The starting design is an antibody Fv with no settled place on its target, an archaeal transcriptional regulator of the Lrp/AsnC family. Every structure and binding outcome here is computed, not measured.

The target sequence: MDERDWKIIELLNRNARISNIEIAKNLGISEGTVRHRIQKMLNDGVIRNFTVSLGSGALTSIILVKVRTEDSSKVLLELRRRFDEIYELSGSYDFSVRIIAQKLDQVNKAADAIRSISGVKETDTLIRLV

The starting design: VH: EVQLVESGGGLVKPGGSLKLSCTASGFFIGYKNMSWVRQTPEKRLEWVAFISAYPGEIYYPDTVKGRFTISRDNAENTLYLQMSSLKSEDTAIYYCARVQNGAFAYWGLGTTLTVSS VL: DIQMTQSPSSLSASLGGRVTITCKASQDNTYFVAWYQHKPGKGPRLLIHYADVLQPGIPSRFSGSGSGRDYSFSISNLEPEDVATYYCLQDYTQWSFGAGTKLELK

Modelled complex:
Amino acid sequence: MDERDWKIIELLNRNARISNIEIAKNLGISEGTVRHRIQKMLNDGVIRNFTVSLGSGALTSIILVKVRTEDSSKVLLELRRRFDEIYELSGSYDFSVRIIAQKLDQVNKAADAIRSISGVKETDTLIRLV
Amino acid sequence: EVQLVESGGGLVKPGGSLKLSCTASGFFIGYKNMSWVRQTPEKRLEWVAFISAYPGEIYYPDTVKGRFTISRDNAENTLYLQMSSLKSEDTAIYYCARVQNGAFAYWGLGTTLTVSS
Amino acid sequence: DIQMTQSPSSLSASLGGRVTITCKASQDNTYFVAWYQHKPGKGPRLLIHYADVLQPGIPSRFSGSGSGRDYSFSISNLEPEDVATYYCLQDYTQWSFGAGTKLELK
Repeated sequence: MDERDWKIIELLNRNARISNIEIAKNLGISEGTVRHRIQKMLNDGVIRNFTVSLGSGALTSIILVKVRTEDSSKVLLELRRRFDEIYELSGSYDFSVRIIAQKLDQVNKAADAIRSISGVKETDTLIRLV
Repeated sequence: EVQLVESGGGLVKPGGSLKLSCTASGFFIGYKNMSWVRQTPEKRLEWVAFISAYPGEIYYPDTVKGRFTISRDNAENTLYLQMSSLKSEDTAIYYCARVQNGAFAYWGLGTTLTVSS
Repeated sequence: DIQMTQSPSSLSASLGGRVTITCKASQDNTYFVAWYQHKPGKGPRLLIHYADVLQPGIPSRFSGSGSGRDYSFSISNLEPEDVATYYCLQDYTQWSFGAGTKLELK
């Protein structure tokens, strides 16, 4: 990862629909070089996904998960099977799961799924307000 | 638009090997949960392989464990199923599927494997 | 592994009618059930997840219900396009499908 790669990430973070040509203009390099660098960052796992930032009208939730220490790896594997967006955390909770749903009932069902995993001690469901 | 296109099916003798491919478009395959699911001639659906988005944890049912290997190539946006020691009961239509919220939400059209002497 | 016992194995019904298909899990499945429609030459289509949550773009004449071990799927106002094989799926522990129900019109 060099300075050009970080500048590419900054531009994509502001607008994931920015064209490679526009990135190339900003950096003073060829479009082919931009395309190659982005593909390499995807292959290396530096860029995991291109996504959207949803406004306050979307039902978005974060479910915090606390597990028995000895079950942490087992629970993480089961969370990864069921959910796409999981973070390992430092602090009082061990994982977070980000959910985008059409209805609150879907968030409740996801929370129930997480609580049903052997080794989960507690969950805390946070609903995005704004 | 999410699309999954399987290829590589064919006729194989018992004990043989075959590799299936699934090319994805509309998303990056390396960061999604992916699976292979097959339909037998008796019209039964069976899950046969799973690979998670991160760090790429892999599961198989006992019926294929040790014989089938799921893998992906992020540069080619392609999922693979390497099959060996094939048996007549492996005859099926093989589907590539993207797993979302634990369910098989997106499917390809399938590719047919026939294992026959 | 959780086994899904799906019944009936086949159904015949009239246009505009209603059918119901059931799946019984071998143990408490806490509503982690999906329902699929499968037509020859196509991939299966996810209709319902979490026992009763209709997927985007699926007509409301499809419905699901149940909890614990007992789950039901219904189609009302049957149309010719509903001729298909229908499967339940449990996704609570790994994945297992019911044996399928072939729906035909009279």

Binder residues carry H: for the heavy chain or L: for the light chain, and target residues have no prefix. Numbering runs sequentially along each chain.

The first edit, L:V53→L in CDR-L2, shifts predicted binding favorably. The Fv now takes a defined position, with the leucine against Q106 on a target helix. Leucine reaches one carbon farther than valine, which may help seat the loop. This design becomes the current lead.

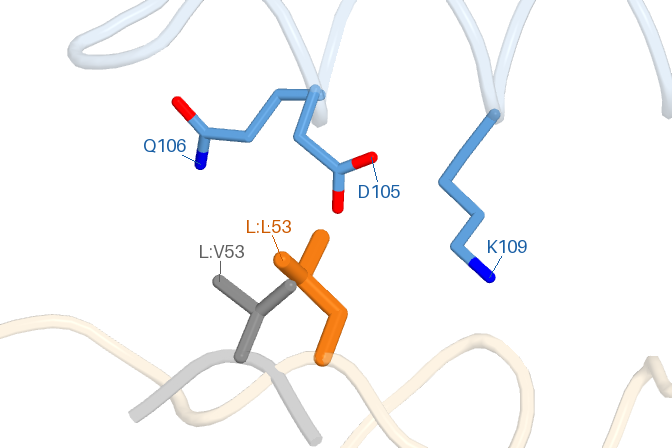
L:V53→L near target D105, Q106 and K109, with the old side chain in gray, the new one in orange and target residues in blue. These views use one predicted model apiece and draw its polar contacts as dashes; the text counts only contacts that most of the models share.

The design bearing H:G30→E, H:V99→W, L:L53→N and L:W95→Q is predicted to underperform the current lead by a wide margin. It has no reliable pose. Before, H:G30 grazed R48 and H:V99 grazed R81 and D84, while L:L53 rested on Q106 and L:W95 on R81. Enlarging the first pair could crowd the interface, and turning the second pair into polar amides could cost packing, but no single edit can be blamed. All are dropped.

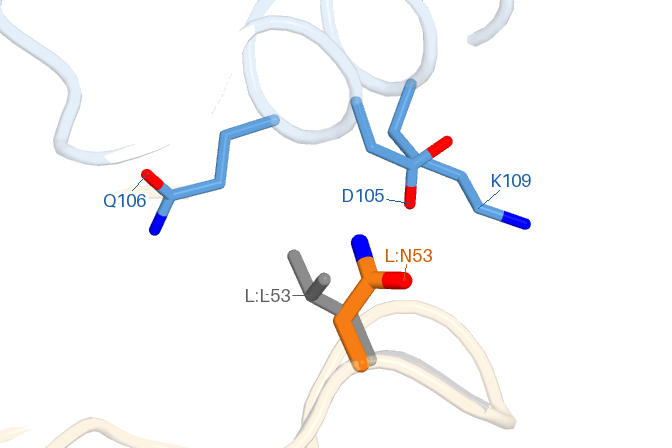
L:L53→N, overlaid on the earlier pose, beside target D105, Q106 and K109.

Next is H:K32→Y in CDR-H1, and the computed verdict is an impaired binder. The lysine forms a salt bridge with D84, whereas the uncharged tyrosine finds no steady partner. The pose shifts, and H:N33 and H:A53 also let go of D84, although the H:N101 backbone picks it up. The charge pair seems to help position the heavy chain, so lysine stays.

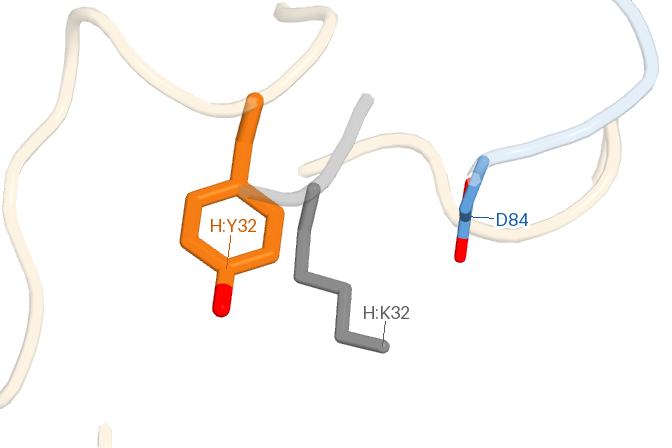
H:K32→Y beside target D84.

Checked in silico, L:Y92→F in CDR-L3 looks like a wash. The tyrosine only brushes E78, R81, R82 and S116. The phenylalanine leans on S116 and hydrogen-bonds to R81 and R82 through its backbone. Contacts with K109 appear elsewhere, but L:D52 nears the like-charged D105, perhaps offsetting the gains. The edit is set aside.

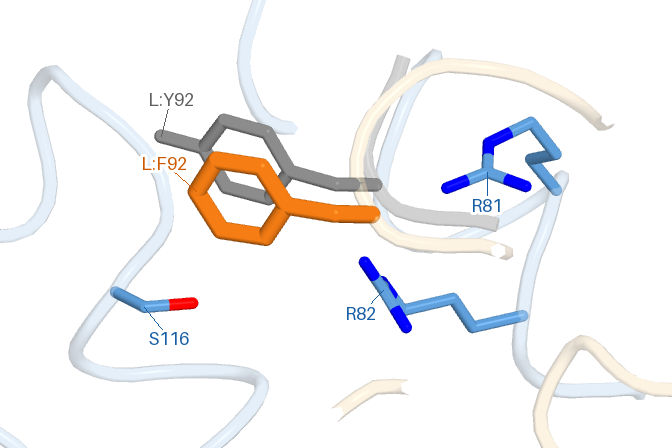
L:Y92→F with target R81, R82 and S116.

With H:S52→R installed in CDR-H2, the binder is expected to be far inferior. The small serine sits at the edge of R80, and with arginine the Fv no longer settles into place. A long, positive side chain beside a target arginine plausibly brings both crowding and repulsion. Serine stays.

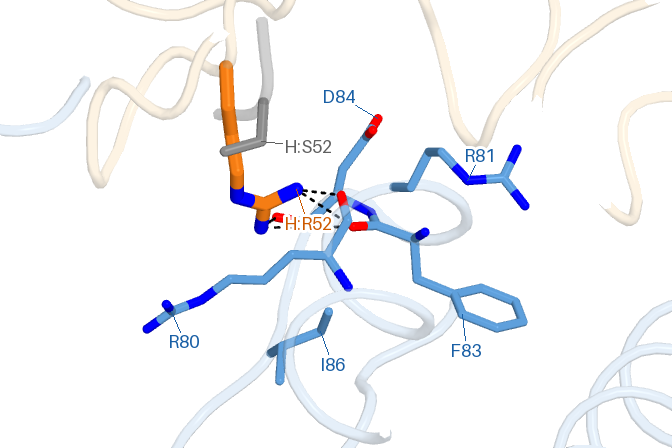
H:S52→R among target R80, R81, F83 and D84.

Judged against the current lead, the H:P55→L design has a much looser predicted hold. The CDR-H2 proline lies against R80, and with leucine the whole pose becomes uncertain. Leucine may fit this spot poorly or change the shape of the loop. The edit is discarded.

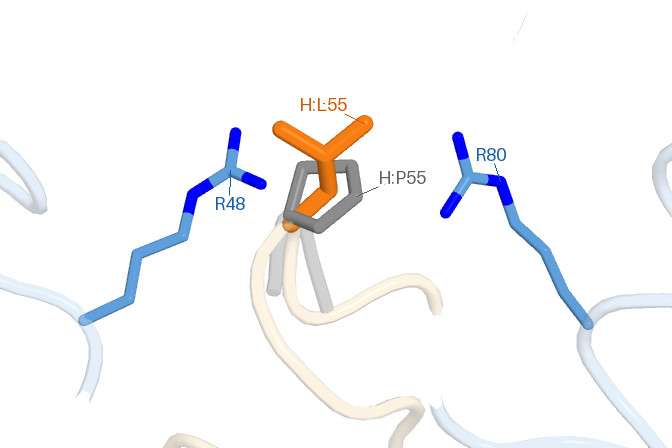
H:P55→L, overlaid on the earlier pose, near target R48 and R80.

Placed in the current lead, H:F28→L in CDR-H1 leaves predicted binding about where it was. Phenylalanine covers L42, R48 and N49, while leucine covers L42, N49 and F50. This patch apparently does not need an aromatic ring, and the current lead is unchanged.

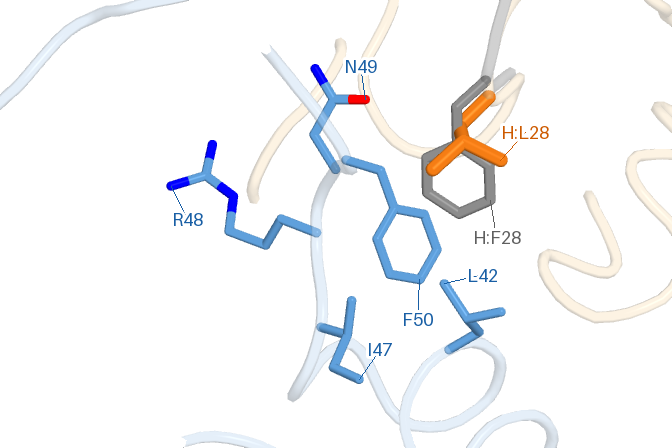
H:F28→L with target L42, R48, N49 and F50.

The design bearing H:N101→F in CDR-H3 far outperforms the current lead in the predictions. Asparagine offers only a backbone-to-backbone hydrogen bond with R82. Phenylalanine keeps that bond and nestles among F83, I99, Q106 and A110, so covering this largely nonpolar pocket is the likely source of the gain. Nearby, H:R98 takes over the D84 salt bridge from H:K32. This is the new current lead.

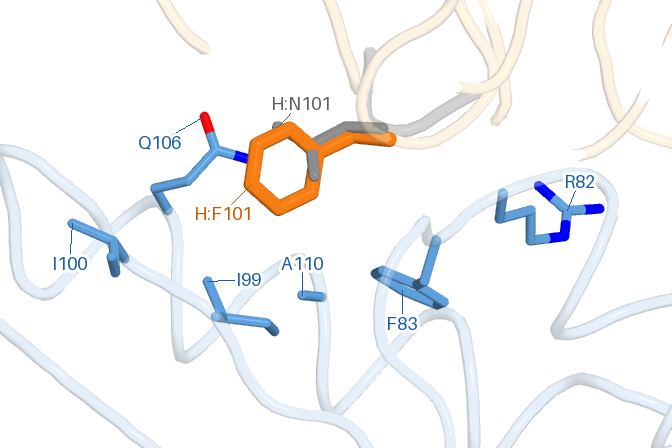
H:N101→F among target R82, F83, I99, Q106 and A110.

For H:F28→E, the computed verdict is an equivalent binder. Glutamate keeps the contact with N49 but gives up L42 and R48. H:Y31 moves its hydrogen bonding from the backbone of G45 to that of I47 and R48, and H:Y54 loses its bonds to R48 and R80. This edge of the interface seems able to rearrange at little cost. The edit is not kept.

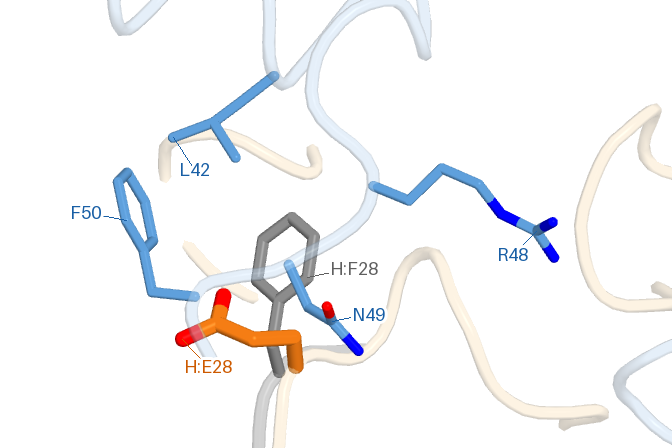
H:F28→E beside target L42, R48, N49 and F50.

Modeled in turn, H:F28→W also looks like a wash. The larger ring trades L42, R48 and N49 for F50. With aliphatic, acidic and bulkier aromatic replacements all tolerated, H:28 probably contributes little, and phenylalanine stays.

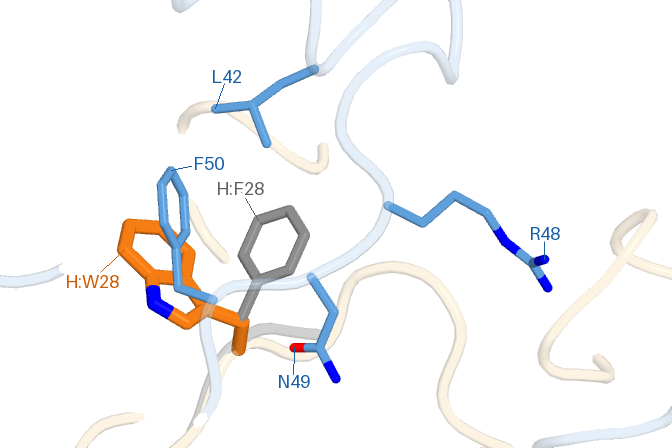
H:F28→W near target L42, R48, N49 and F50.

With H:Y54→R, H:P55→V, L:F32→L and L:Y92→F installed together, the binder is predicted to be superior. H:R54 exchanges the tyrosine's contacts with R48 and R80 for a hydrogen bond to the D84 backbone. H:V55 sits on R80 as proline did, so the earlier leucine result does not mean proline is essential. L:L32, in CDR-L1, keeps A113 but releases R82, and L:F92 retains the backbone bonds to R81 and R82 that tyrosine makes by this stage.

Elsewhere, H:K32 regains its salt bridge with D84, and H:Y59 settles against L77. The gain cannot be assigned to any one edit, and all four pass into the current lead.

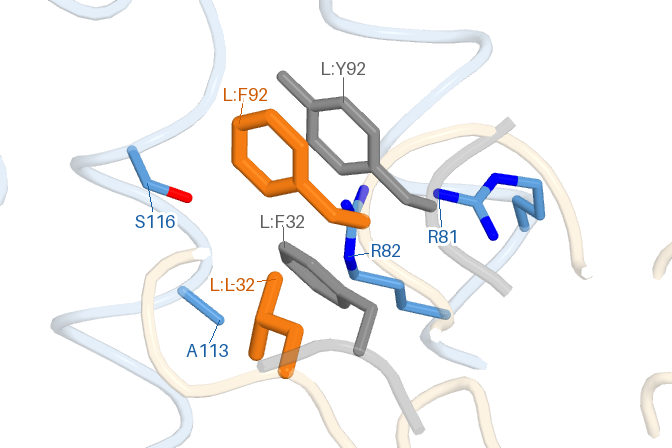
L:Y92→F and L:F32→L with target R81, R82, A113 and S116.

Judged against that lead, the reversal H:R54→Y gives a predicted hold that is neither firmer nor looser. Tyrosine lies against R48 and D84 in place of arginine's hydrogen bond to the D84 backbone. The arginine therefore seems unnecessary for the preceding gain, though it remains in the current lead.

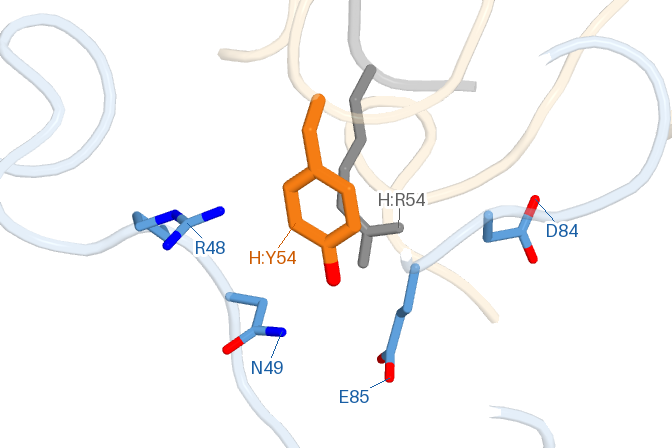
H:R54→Y near target R48, N49, D84 and E85.

H:K32→Y, placed in this newer lead, shifts predicted binding unfavorably. The salt bridge with D84 dwindles to a glancing touch, and a new contact between L:P56 and Q102 does not make up for it. The same loss in two backgrounds suggests that a positive charge suits this position. Lysine is kept.

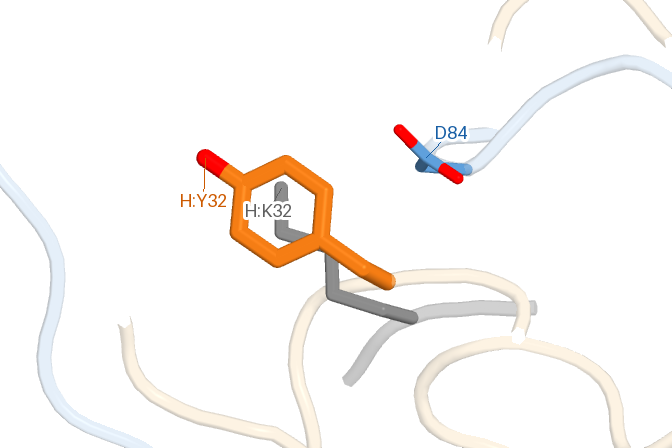
H:K32→Y next to target D84.

The design bearing H:Y31→L is predicted to perform like the current lead. Tyrosine touches both R48 and N49, while leucine keeps only N49, and L:L53 picks up D105. As at H:28, the ring appears dispensable along this target loop. The edit is not adopted.

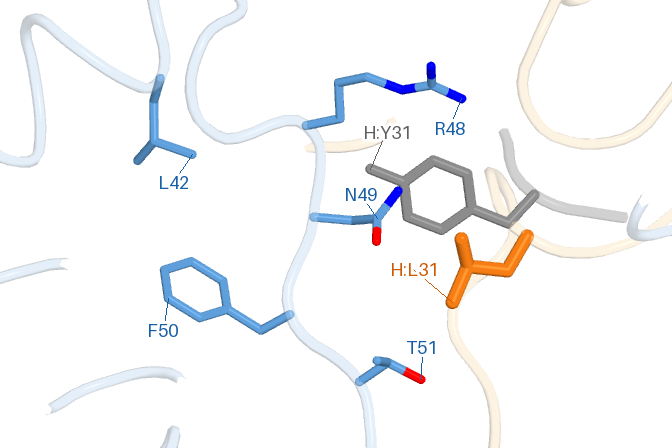
H:Y31→L with target L42, R48, N49 and F50.

For L:D91→K in CDR-L3, the computed verdict is a severely impaired binder. The aspartate hydrogen-bonds to R81 through its backbone. Lysine gains a salt bridge with E78 and lies along R81, but it brings positive charge close to R81 and R82. L:F92 loses its backbone bonds to both arginines, and H:F101 loses touch with Q106. Repulsion and the disturbed contacts probably outweigh the new charge pair, so aspartate stays.

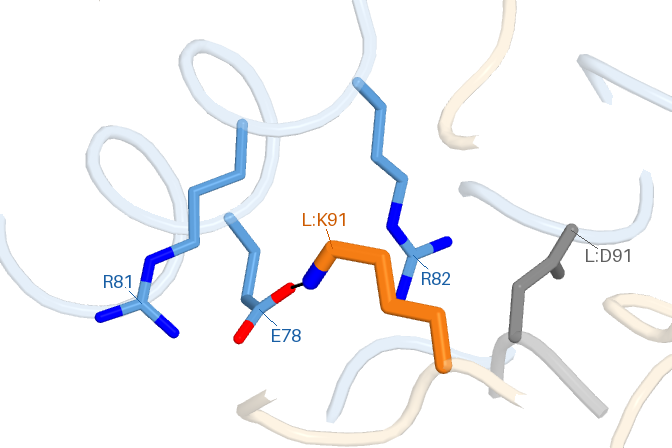
L:D91→K among target E78, R81 and R82.

The best design overall carries L:V53→L, H:N101→F, H:Y54→R, H:P55→V, L:F32→L and L:Y92→F. It has a confidently modeled interface and is predicted to bind far better than the starting design.

Its sequence: VH: EVQLVESGGGLVKPGGSLKLSCTASGFFIGYKNMSWVRQTPEKRLEWVAFISARVGEIYYPDTVKGRFTISRDNAENTLYLQMSSLKSEDTAIYYCARVQFGAFAYWGLGTTLTVSS VL: DIQMTQSPSSLSASLGGRVTITCKASQDNTYLVAWYQHKPGKGPRLLIHYADLLQPGIPSRFSGSGSGRDYSFSISNLEPEDVATYYCLQDFTQWSFGAGTKLELK

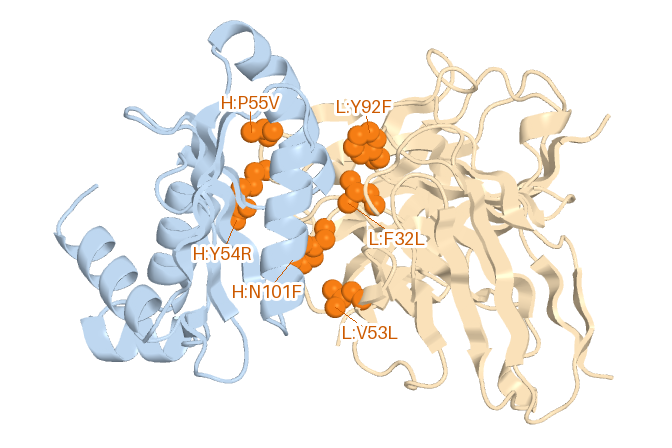
The final complex, with the target in pale blue, the binder in pale orange and side chains that differ from the start as orange spheres.

Against this target, the predictions favor nonpolar side chains facing the helix that carries Q106 and A110. The clearest case is phenylalanine at H:101, which also reaches F83 and I99, followed by leucine at L:53. L:Y31 and L:Y50 line the same helix around K109, though neither was varied.

The stretch from R80 to D84 calls for matching charges and backbone hydrogen bonds. The favored arrangement has lysine at H:32 opposite D84, aspartate at L:91, and the CDR-L3 backbone bonded to R81 and R82. In the final model, H:E57 pairs with R80, while the rings of H:F50, H:Y59 and L:W95 gather around R81. Beside R80, compact residues fit, with serine at H:52 and proline or valine at H:55.

There is more freedom at H:28, H:31 and H:54, and L:92 takes either tyrosine or phenylalanine. The predictions argue against leucine at H:55, against trading the H:32 lysine for tyrosine, and strongly against positive side chains at H:52 or L:91, next to the target's run of arginines.